# A minibinder for a NifU family protein, one question at a time

The starting design is a helical minibinder of 90 residues. Its first helix lies across the target, a SUF system NifU family Fe-S cluster assembly protein from Magnetococcales, and the following loop and second helix add further contacts.

Target: MKIDRELYEEMILDHNRRPVHYMQIPRDANHHACGFNPLCGDEFTIHLRIEDGVIREAGFEGVGCAVSVASTSMMIESLEGLHMDEAEARFRRMTAFLHGDSAISDEEIQNLGKLQVLGGVLDFPDRIKCANLAWFILHAALKKDDNTVCTE

Starting design: MPSDEERRRAADELIRELLYRLNASRYARDMEEMFGEDSEKMREGRELGEENRRLYLEAERAIRENLDRFPPSIREKILRKLEFYRRELD

The two are predicted to dock like this:
């Protein structure tokens, strides 16, 4: 699959200009995790308020490169109202997609919706870890890991 | 006299501004690495980066000038983070 370069560039620009819920931490957040990518110096903490298995609010804080900010922003935008099980499924689809895993079907890719634009990163292998970071932090946050996990 | 809550909120606002400007200032470099100088979005991104570099320096100065408004327990940590962030700006 090939992502329109202009669409990918526009997504990165838009989400760096107005990162969704950046530095907006839910008051009663009850799940969180931190992630770290030493190659780019990315460091984010993602906070979720989950009630009855549904993500009610999500926000993030930290610093990162343009790709990691955009990936995190798009992820946060997609999470509100989502059940934890669906968020976990989305993590699995997204990481398989960004890994180039041939086991992910065209239908599963289509189910990513707007998130498909992140596939533009596949043309830039050094940036794939930047795009993935948010999703691994999400996975850790869903498990309610009290000790923040930093990936290396 | 601002309350402890008001001081924390003011500090959070300054930090939020700083980090937003840092991330936005790096945009042009990241886009050049991926798309080269011929991208139409590269030109827009360069303007974003240059403007936010100036705004970052203003935000950092505001934090340094207002350190006494930050809770004493975090002032040293903030100063160390400013040193680290300055290297990321360049």
């Amino acid at each position: 699959m090939k992502i329109d370069r202009e669409l990918y560039e526009e997504m990165i620009l838009d989400h760096n200009r107005r990162p969704v819920h950046y530095m907006q931490i839910p008051r009663d957040a009850n799940h969180h995790a931190c992630g770290f990518n030493p190659l780019c110096g990315d460091e984010f903490t993602i906070h979720l308020r989950i009630e009855d298995g549904v993500i009610r609010e999500a926000g993030f804080e930290g610093v990162g490169c343009a790709v990691s900010v955009a990936s995190t922003s798009m992820m946060i935008e997609s999470l509100e109202g989502l059940h934890m099980d669906e968020a976990e499924a989305r993590f699995r689809r997204m990481t398989a997609f960004l890994h180039g895993d041939s086991a992910i079907s065209d239908e599963e890719i289509q189910n990513l919706g707007k998130l498909q634009v992140l596939g533009g990163v596949l043309d830039f292998p050094d940036r794939i870890k930047c795009a993935n970071l948010a999703w691994f932090i999400l996975h850790a946050a869903l498990k309610k890991d009290d000790n923040t996990v930093c990936t290396e | 006299m601002p309350s402890d809550e008001e001081r924390r909120r003011a500090a959070d606002e300054l930090i939020r501004e700083l980090l937003y400007r840092l991330n936005a200032s790096r945009y042009a470099r990241d886009m050049e690495e991926m798309f080269g100088e011929d991208s139409e979005k590269m030109r827009e991104g360069r303007e974003l980066g240059e403007e936010n570099r100036r705004l970052y320096l203003e935000a950092e100065r505001a934090i340094r000038e207002n350190l006494d408004r930050f809770p004493p327990s975090i002032r040293e940590k903030i100063l160390r983070k400013l040193e680290f962030y300055r290297r990321e700006l360049d």

All structures and effects here are computed predictions, untested by experiment. Each design mutates the reference, meaning the best design so far, and is compared with it. Mutated residues belong to the binder, and the residues they contact belong to the target.

## The first helix and the loop beyond it

Binder Tyr27 rests against target Ile12, Leu13, Asn16 and Ala66. Does a design with isoleucine in place of Tyr27 lose predicted affinity?

Prediction: No, it gains affinity and becomes the reference. Isoleucine touches only Asn16 and Ala66, so fewer contacts need not mean a poorer fit. A compact side chain may let the helix settle more comfortably.

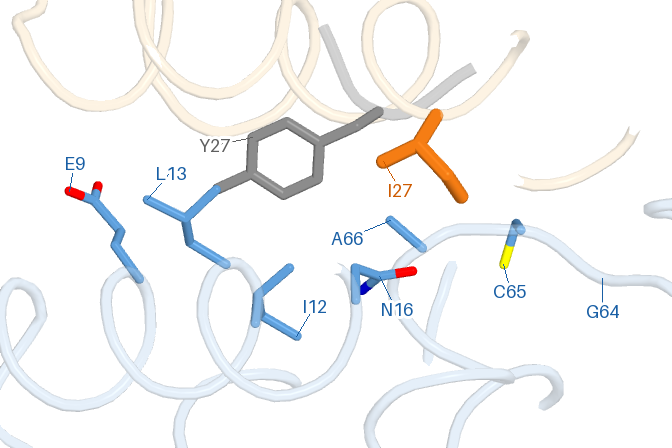
Isoleucine in place of Tyr27 near target Ile12, Leu13, Asn16 and Ala66, with the old side chain gray, the new one orange and target residues blue. The close-ups each come from a single predicted structure, whose polar contacts are dashed; the discussion ignores those that don't recur across predictions.

Ile27 touches target Asn16 and Ala66, while Lys41 lies along Glu9, Glu10 and Leu13. What consequence does phenylalanine in place of Ile27, with tyrosine in place of Lys41, have for binding?

Prediction: Binding becomes weaker, and the reference stays. Phe27 reaches target Ile12 and Leu13 as tyrosine did, and Tyr41 keeps lysine's partners. The returning ring at 27 is a suspect, but this pair cannot separate the two mutations.

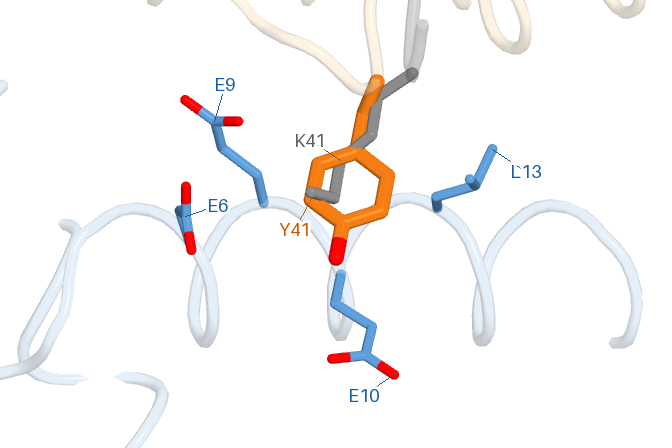
Tyrosine in place of Lys41 near target Glu9, Glu10 and Leu13.

Glu44, in the second helix, touches target Leu13 and forms a salt bridge with Arg17. Is the effect of aspartate in place of Glu44 positive, negative or null?

Prediction: Essentially null, so the reference stays. The shorter acid keeps Leu13 but loses the salt bridge, which apparently contributes little.

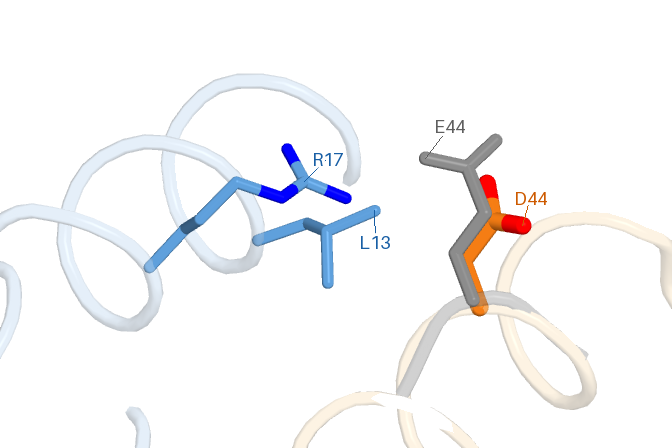
Aspartate in place of Glu44 near target Leu13 and Arg17.

In the loop, Glu37 has no lasting target contact, and Lys41 still meets target Glu9, Glu10 and Leu13. Proline in place of Glu37, with tyrosine in place of Lys41: keep or toss?

Prediction: Keep; binding improves, and this is the new reference. Tyr41 retains those partners and adds hydrogen bonds to Glu10 and, through its backbone, Glu9. Pro37 stays clear of the target but may stiffen the loop. Either could contribute.

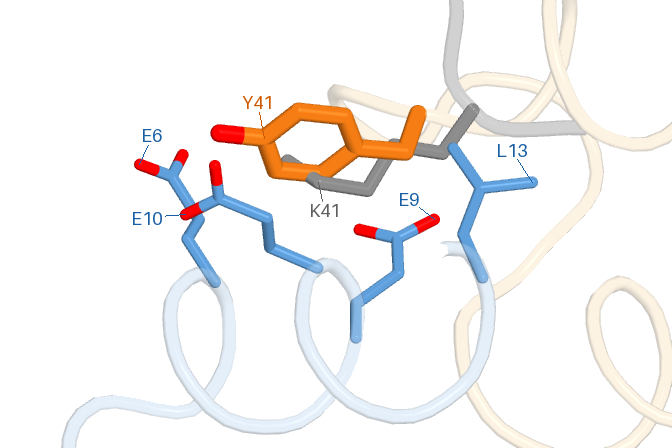
Tyrosine in place of Lys41 beside target Glu6, Glu9, Glu10 and Leu13.

## The second helix and the approach to the loop

Ala59, in the second helix, makes no regular contact with the target. With threonine in place of Ala59, is predicted binding increased, decreased or unchanged?

Prediction: About unchanged, and the mutation is left behind. Threonine is also away from the interface, which probably explains the indifference.

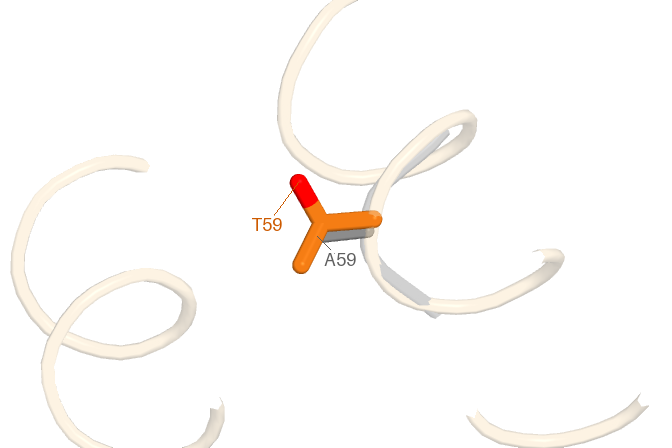
Threonine in place of Ala59, with no target residue near enough to draw.

Met34 nestles against target Val67, Phe124 and Arg127. Glu40 sits beside the like-charged Glu6 and hydrogen-bonds through its backbone to Glu9. Does a design with glutamine in place of Met34 and proline in place of Glu40 lose predicted affinity?

Prediction: Yes, affinity is lost, and the reference stands. Gln34 trades Val67 for a hydrogen bond to target Tyr8, and binder Asp30 loses its salt bridge to Arg127. Proline, lacking a backbone NH, gives up the bond to Glu9. Either mutation could be responsible.

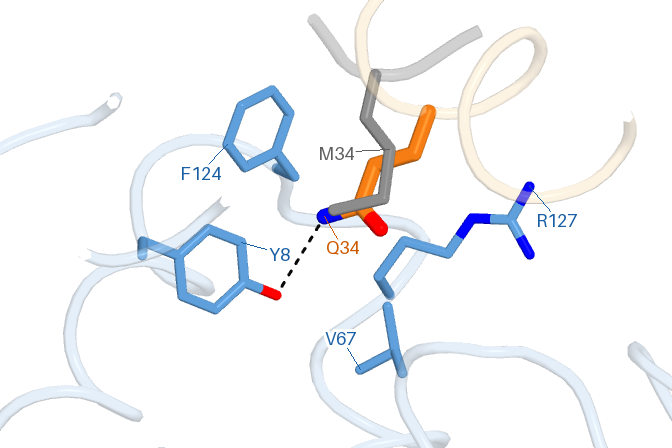
Glutamine in place of Met34 near target Tyr8, Val67, Phe124 and Arg127.

Phe35 ends the first helix among target Arg5, Tyr8, Glu9 and Phe124, and Leu48 leans on Arg17. What consequence does glutamine in place of Phe35, with serine in place of Leu48, have for binding?

Prediction: Binding becomes much weaker, and neither mutation is kept. Gln35 touches only Glu9 and Phe124, Ser48 loses hold of the target, and the binder shifts. Removing two hydrophobic supports at once probably loosens the fit.

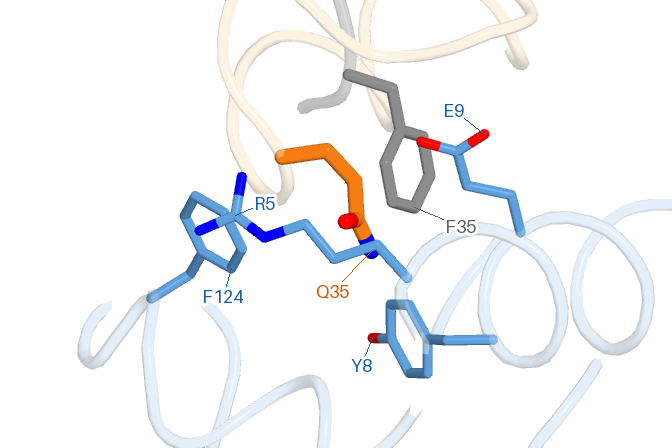
Glutamine in place of Phe35 near target Arg5, Tyr8, Glu9 and Phe124.

Met34 contacts target Val67, Phe124 and Arg127, and loop residue Ser39 hydrogen-bonds to Glu9. Is the effect of glutamine in place of Met34, with glycine in place of Ser39, positive, negative or null?

Prediction: Roughly null, so the reference stays. Gln34 again bonds to target Tyr8, while Gly39 only grazes Glu9. Since glutamine is tolerated here, Pro40 becomes the likelier cause of the earlier loss, though it is never tried alone.

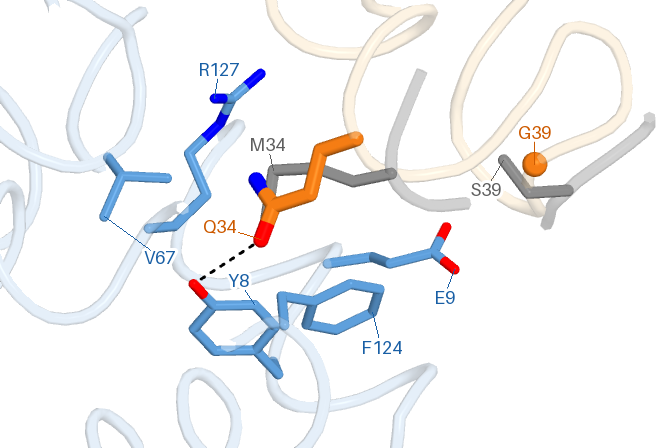
Glutamine in place of Met34 and glycine in place of Ser39, near target Tyr8, Glu9, Val67, Phe124 and Arg127.

## Around target Glu9

Ser39 still offers its hydrogen bond to target Glu9. Histidine in place of Ser39: keep or toss?

Prediction: Toss; binding worsens sharply, and no reliable bound arrangement emerges. That leaves no contacts to inspect. Glycine is tolerated in the previous design, so histidine's bulk seems a likelier problem than the missing hydroxyl.

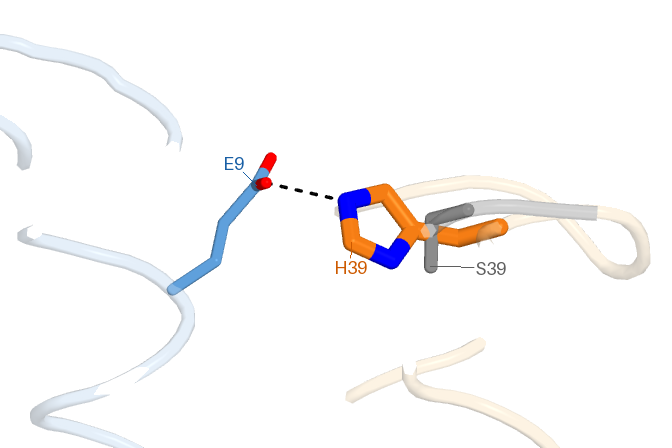
Histidine in place of Ser39 near target Glu9.

Tyr41 covers target Glu9, Glu10 and Leu13, hydrogen-bonding to both glutamates. With lysine in place of Tyr41, is predicted binding increased, decreased or unchanged?

Prediction: Greatly decreased, so tyrosine stays. Lysine reaches the same residues but makes neither hydrogen bond. This reversal isolates position 41: with Pro37 present, tyrosine matters, apparently suiting this acidic patch better than a flexible positive charge does.

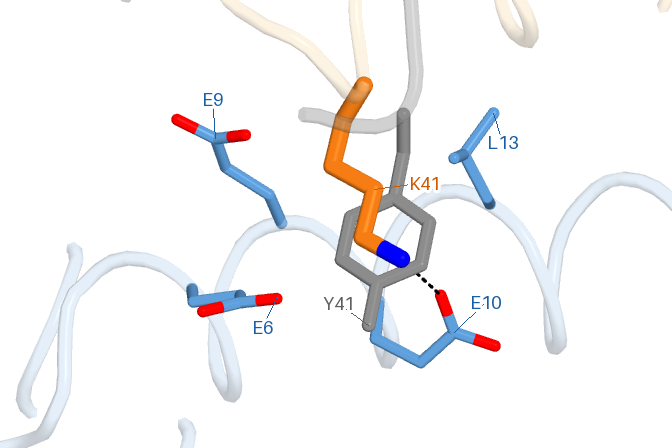
Lysine in place of Tyr41 near target Glu9, Glu10 and Leu13.

Phe35 lies against target Arg5, Tyr8, Glu9 and Phe124. Does a design with isoleucine in place of Phe35 lose predicted affinity?

Prediction: Yes, a great deal, and it is discarded. The binder cannot be placed with confidence. Hydrophobicity alone seems insufficient, perhaps because a short, branched side chain cannot stand in for a flat ring.

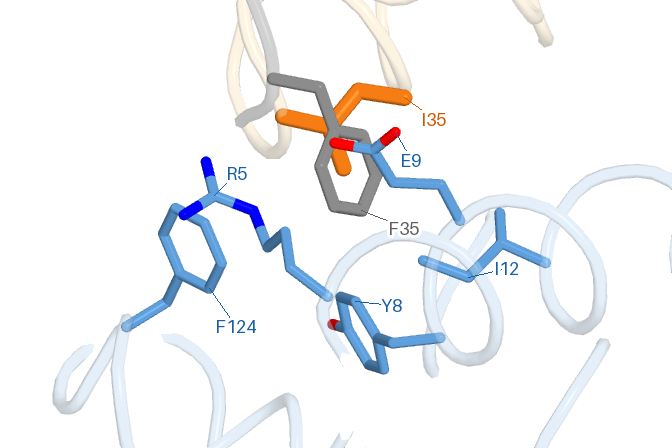
Isoleucine in place of Phe35 near target Arg5, Tyr8, Glu9, Ile12 and Phe124.

## Along the face of the first helix

In the current reference, Ile27 touches target Leu13 and Asn16. What consequence does tyrosine in place of Ile27 have for binding?

Prediction: Binding becomes far weaker, so isoleucine stays. The ring adds target Ile12 and Ala66, but binder Arg16 loses its salt bridge to Glu61, and Glu40 its backbone bond to Glu9. Extra bulk mid-helix may disturb the seating at both ends.

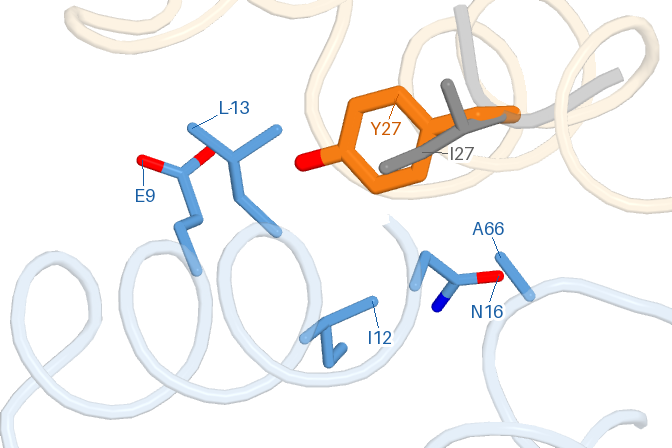
Tyrosine in place of Ile27 near target Ile12, Leu13, Asn16 and Ala66.

Ile27 meets target Leu13 and Asn16, whereas Leu89, in the third helix, has no stable target contact. Is the effect of phenylalanine in place of Ile27, with tyrosine in place of Leu89, positive, negative or null?

Prediction: Strongly negative, with no trustworthy model of the complex, and both are dropped. The result fits the other designs with a ring at 27, although Tyr89 may share the blame.

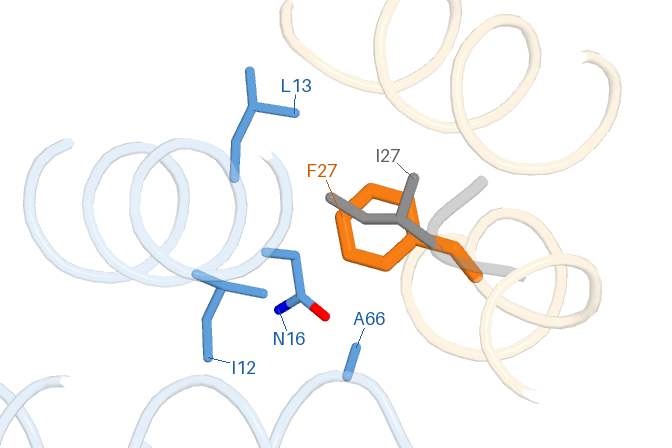
Phenylalanine in place of Ile27 near target Ile12, Leu13, Asn16 and Ala66.

Leu19, in the first helix, sits on target Met23 and Val63, and Leu48 on Arg17. Tyrosine in place of Leu19, with glutamine in place of Leu48: keep or toss?

Prediction: Toss; binding worsens greatly. The binder moves, with Tyr19 now against target Pro19 and Tyr22 and hydrogen-bonded to the Asn16 backbone, while Gln48 disengages. Both designs with a polar residue at 48 shift, suggesting that leucine steadies the binder, but each carries another mutation.

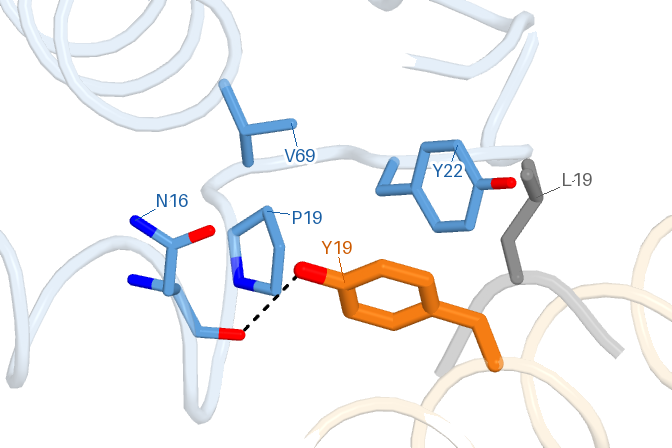
Tyrosine in place of Leu19 near target Asn16, Pro19, Tyr22 and Val69, with the old binder overlaid on the new pose.

Phe35 still contacts target Arg5, Tyr8, Glu9 and Phe124. With leucine in place of Phe35, is predicted binding increased, decreased or unchanged?

Prediction: Markedly decreased, so phenylalanine remains. Leucine keeps Glu9 and Phe124 but misses Arg5 and Tyr8, as glutamine does. The ring's reach seems to be what this site rewards.

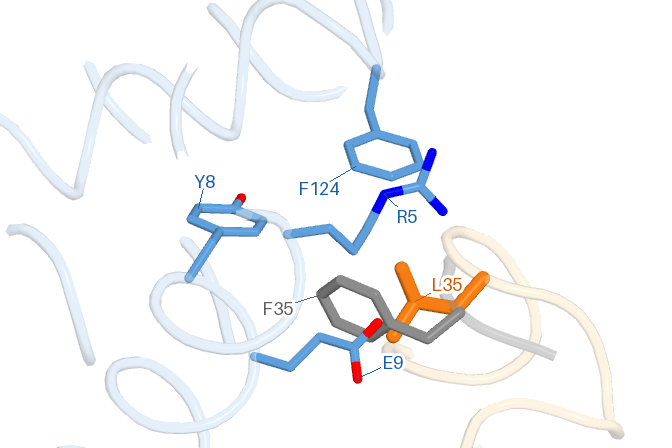
Leucine in place of Phe35 near target Arg5, Tyr8, Glu9 and Phe124.

Binder Glu17 has no persistent target contact, while Tyr20 rests on target Pro19 and Tyr22. Does a design with leucine in place of Glu17 and alanine in place of Tyr20 lose predicted affinity?

Prediction: No, it gains affinity and becomes the reference. Ala20 touches target Tyr22 and Met23, and Leu17 stays off the interface. Less bulk may ease the fit, and both new residues favor a helix, but their contributions cannot be separated.

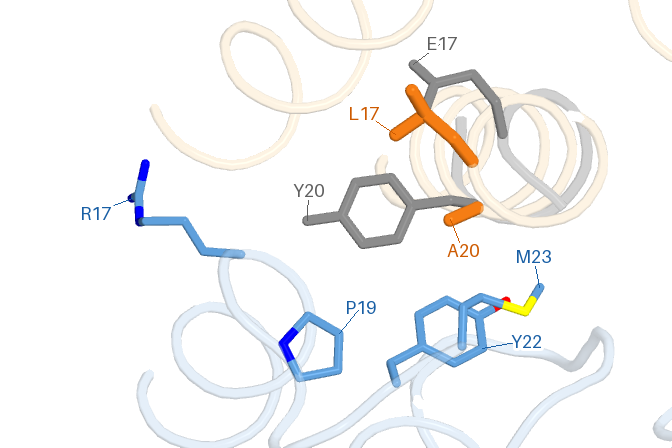
Alanine in place of Tyr20 and leucine in place of Glu17, near target Arg17, Pro19, Tyr22 and Met23.

Binder Arg16 lies on target Met23 and Ile25 and forms a salt bridge with Glu61. Phe35 holds Arg5, Tyr8, Glu9 and Phe124. What consequence does histidine in place of Arg16, with leucine in place of Phe35, have for binding?

Prediction: Binding becomes much weaker, no dependable pose is found, and the reference stands. Leu35 alone is already very costly in the earlier design, so this says little about histidine.

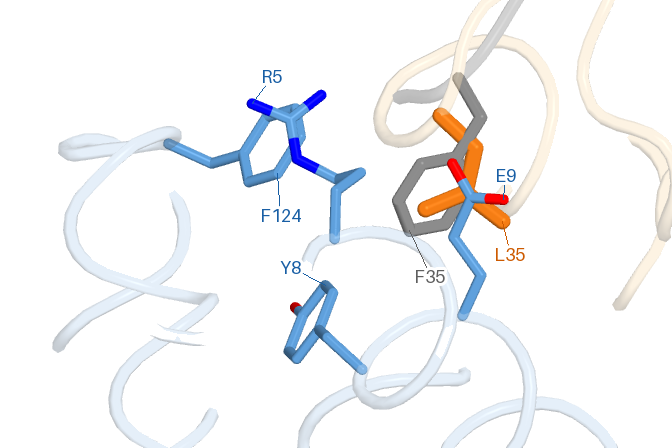
Leucine in place of Phe35 beside target Arg5, Tyr8, Glu9 and Phe124.

## What this target wants

The best design carries Leu17, Ala20, Ile27, Pro37 and Tyr41. It is predicted to bind far better than the start, with a confidently modelled interface.

Final design: MPSDEERRRAADELIRLLLARLNASRIARDMEEMFGPDSEYMREGRELGEENRRLYLEAERAIRENLDRFPPSIREKILRKLEFYRRELD

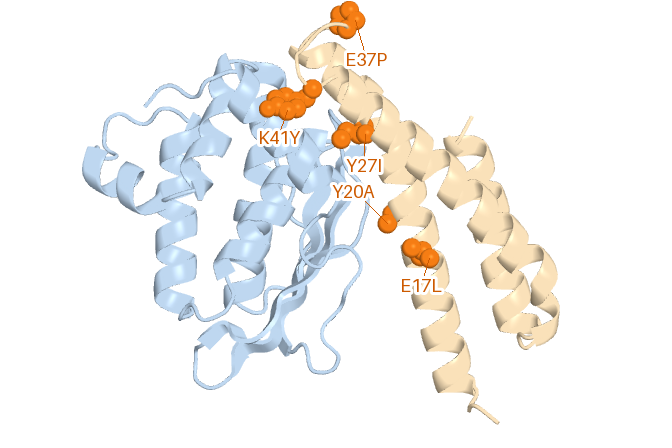
The final complex, with the target pale blue, the binder pale orange and side chains that differ from the start as orange spheres.

The predictions most clearly favor three binder side chains: a compact isoleucine at 27 against target Leu13 and Asn16, a phenylalanine ring at 35 reaching Arg5, Tyr8 and Phe124, and a hydrogen-bonding tyrosine at 41 over Glu9 and Glu10. They also favor a small residue at 39 and, on evidence from paired mutations only, alanine at 20 and leucines at 19 and 48. Binder Arg16, Asp30 and Glu33 supply modelled salt bridges to target Glu61 and Arg127, though none is tested alone.

Positions 34, 44 and 59 appear to tolerate modest changes. The predictions argue against rings at 27, smaller side chains at 35, histidine at 39, lysine at 41 and, less certainly, proline at 40.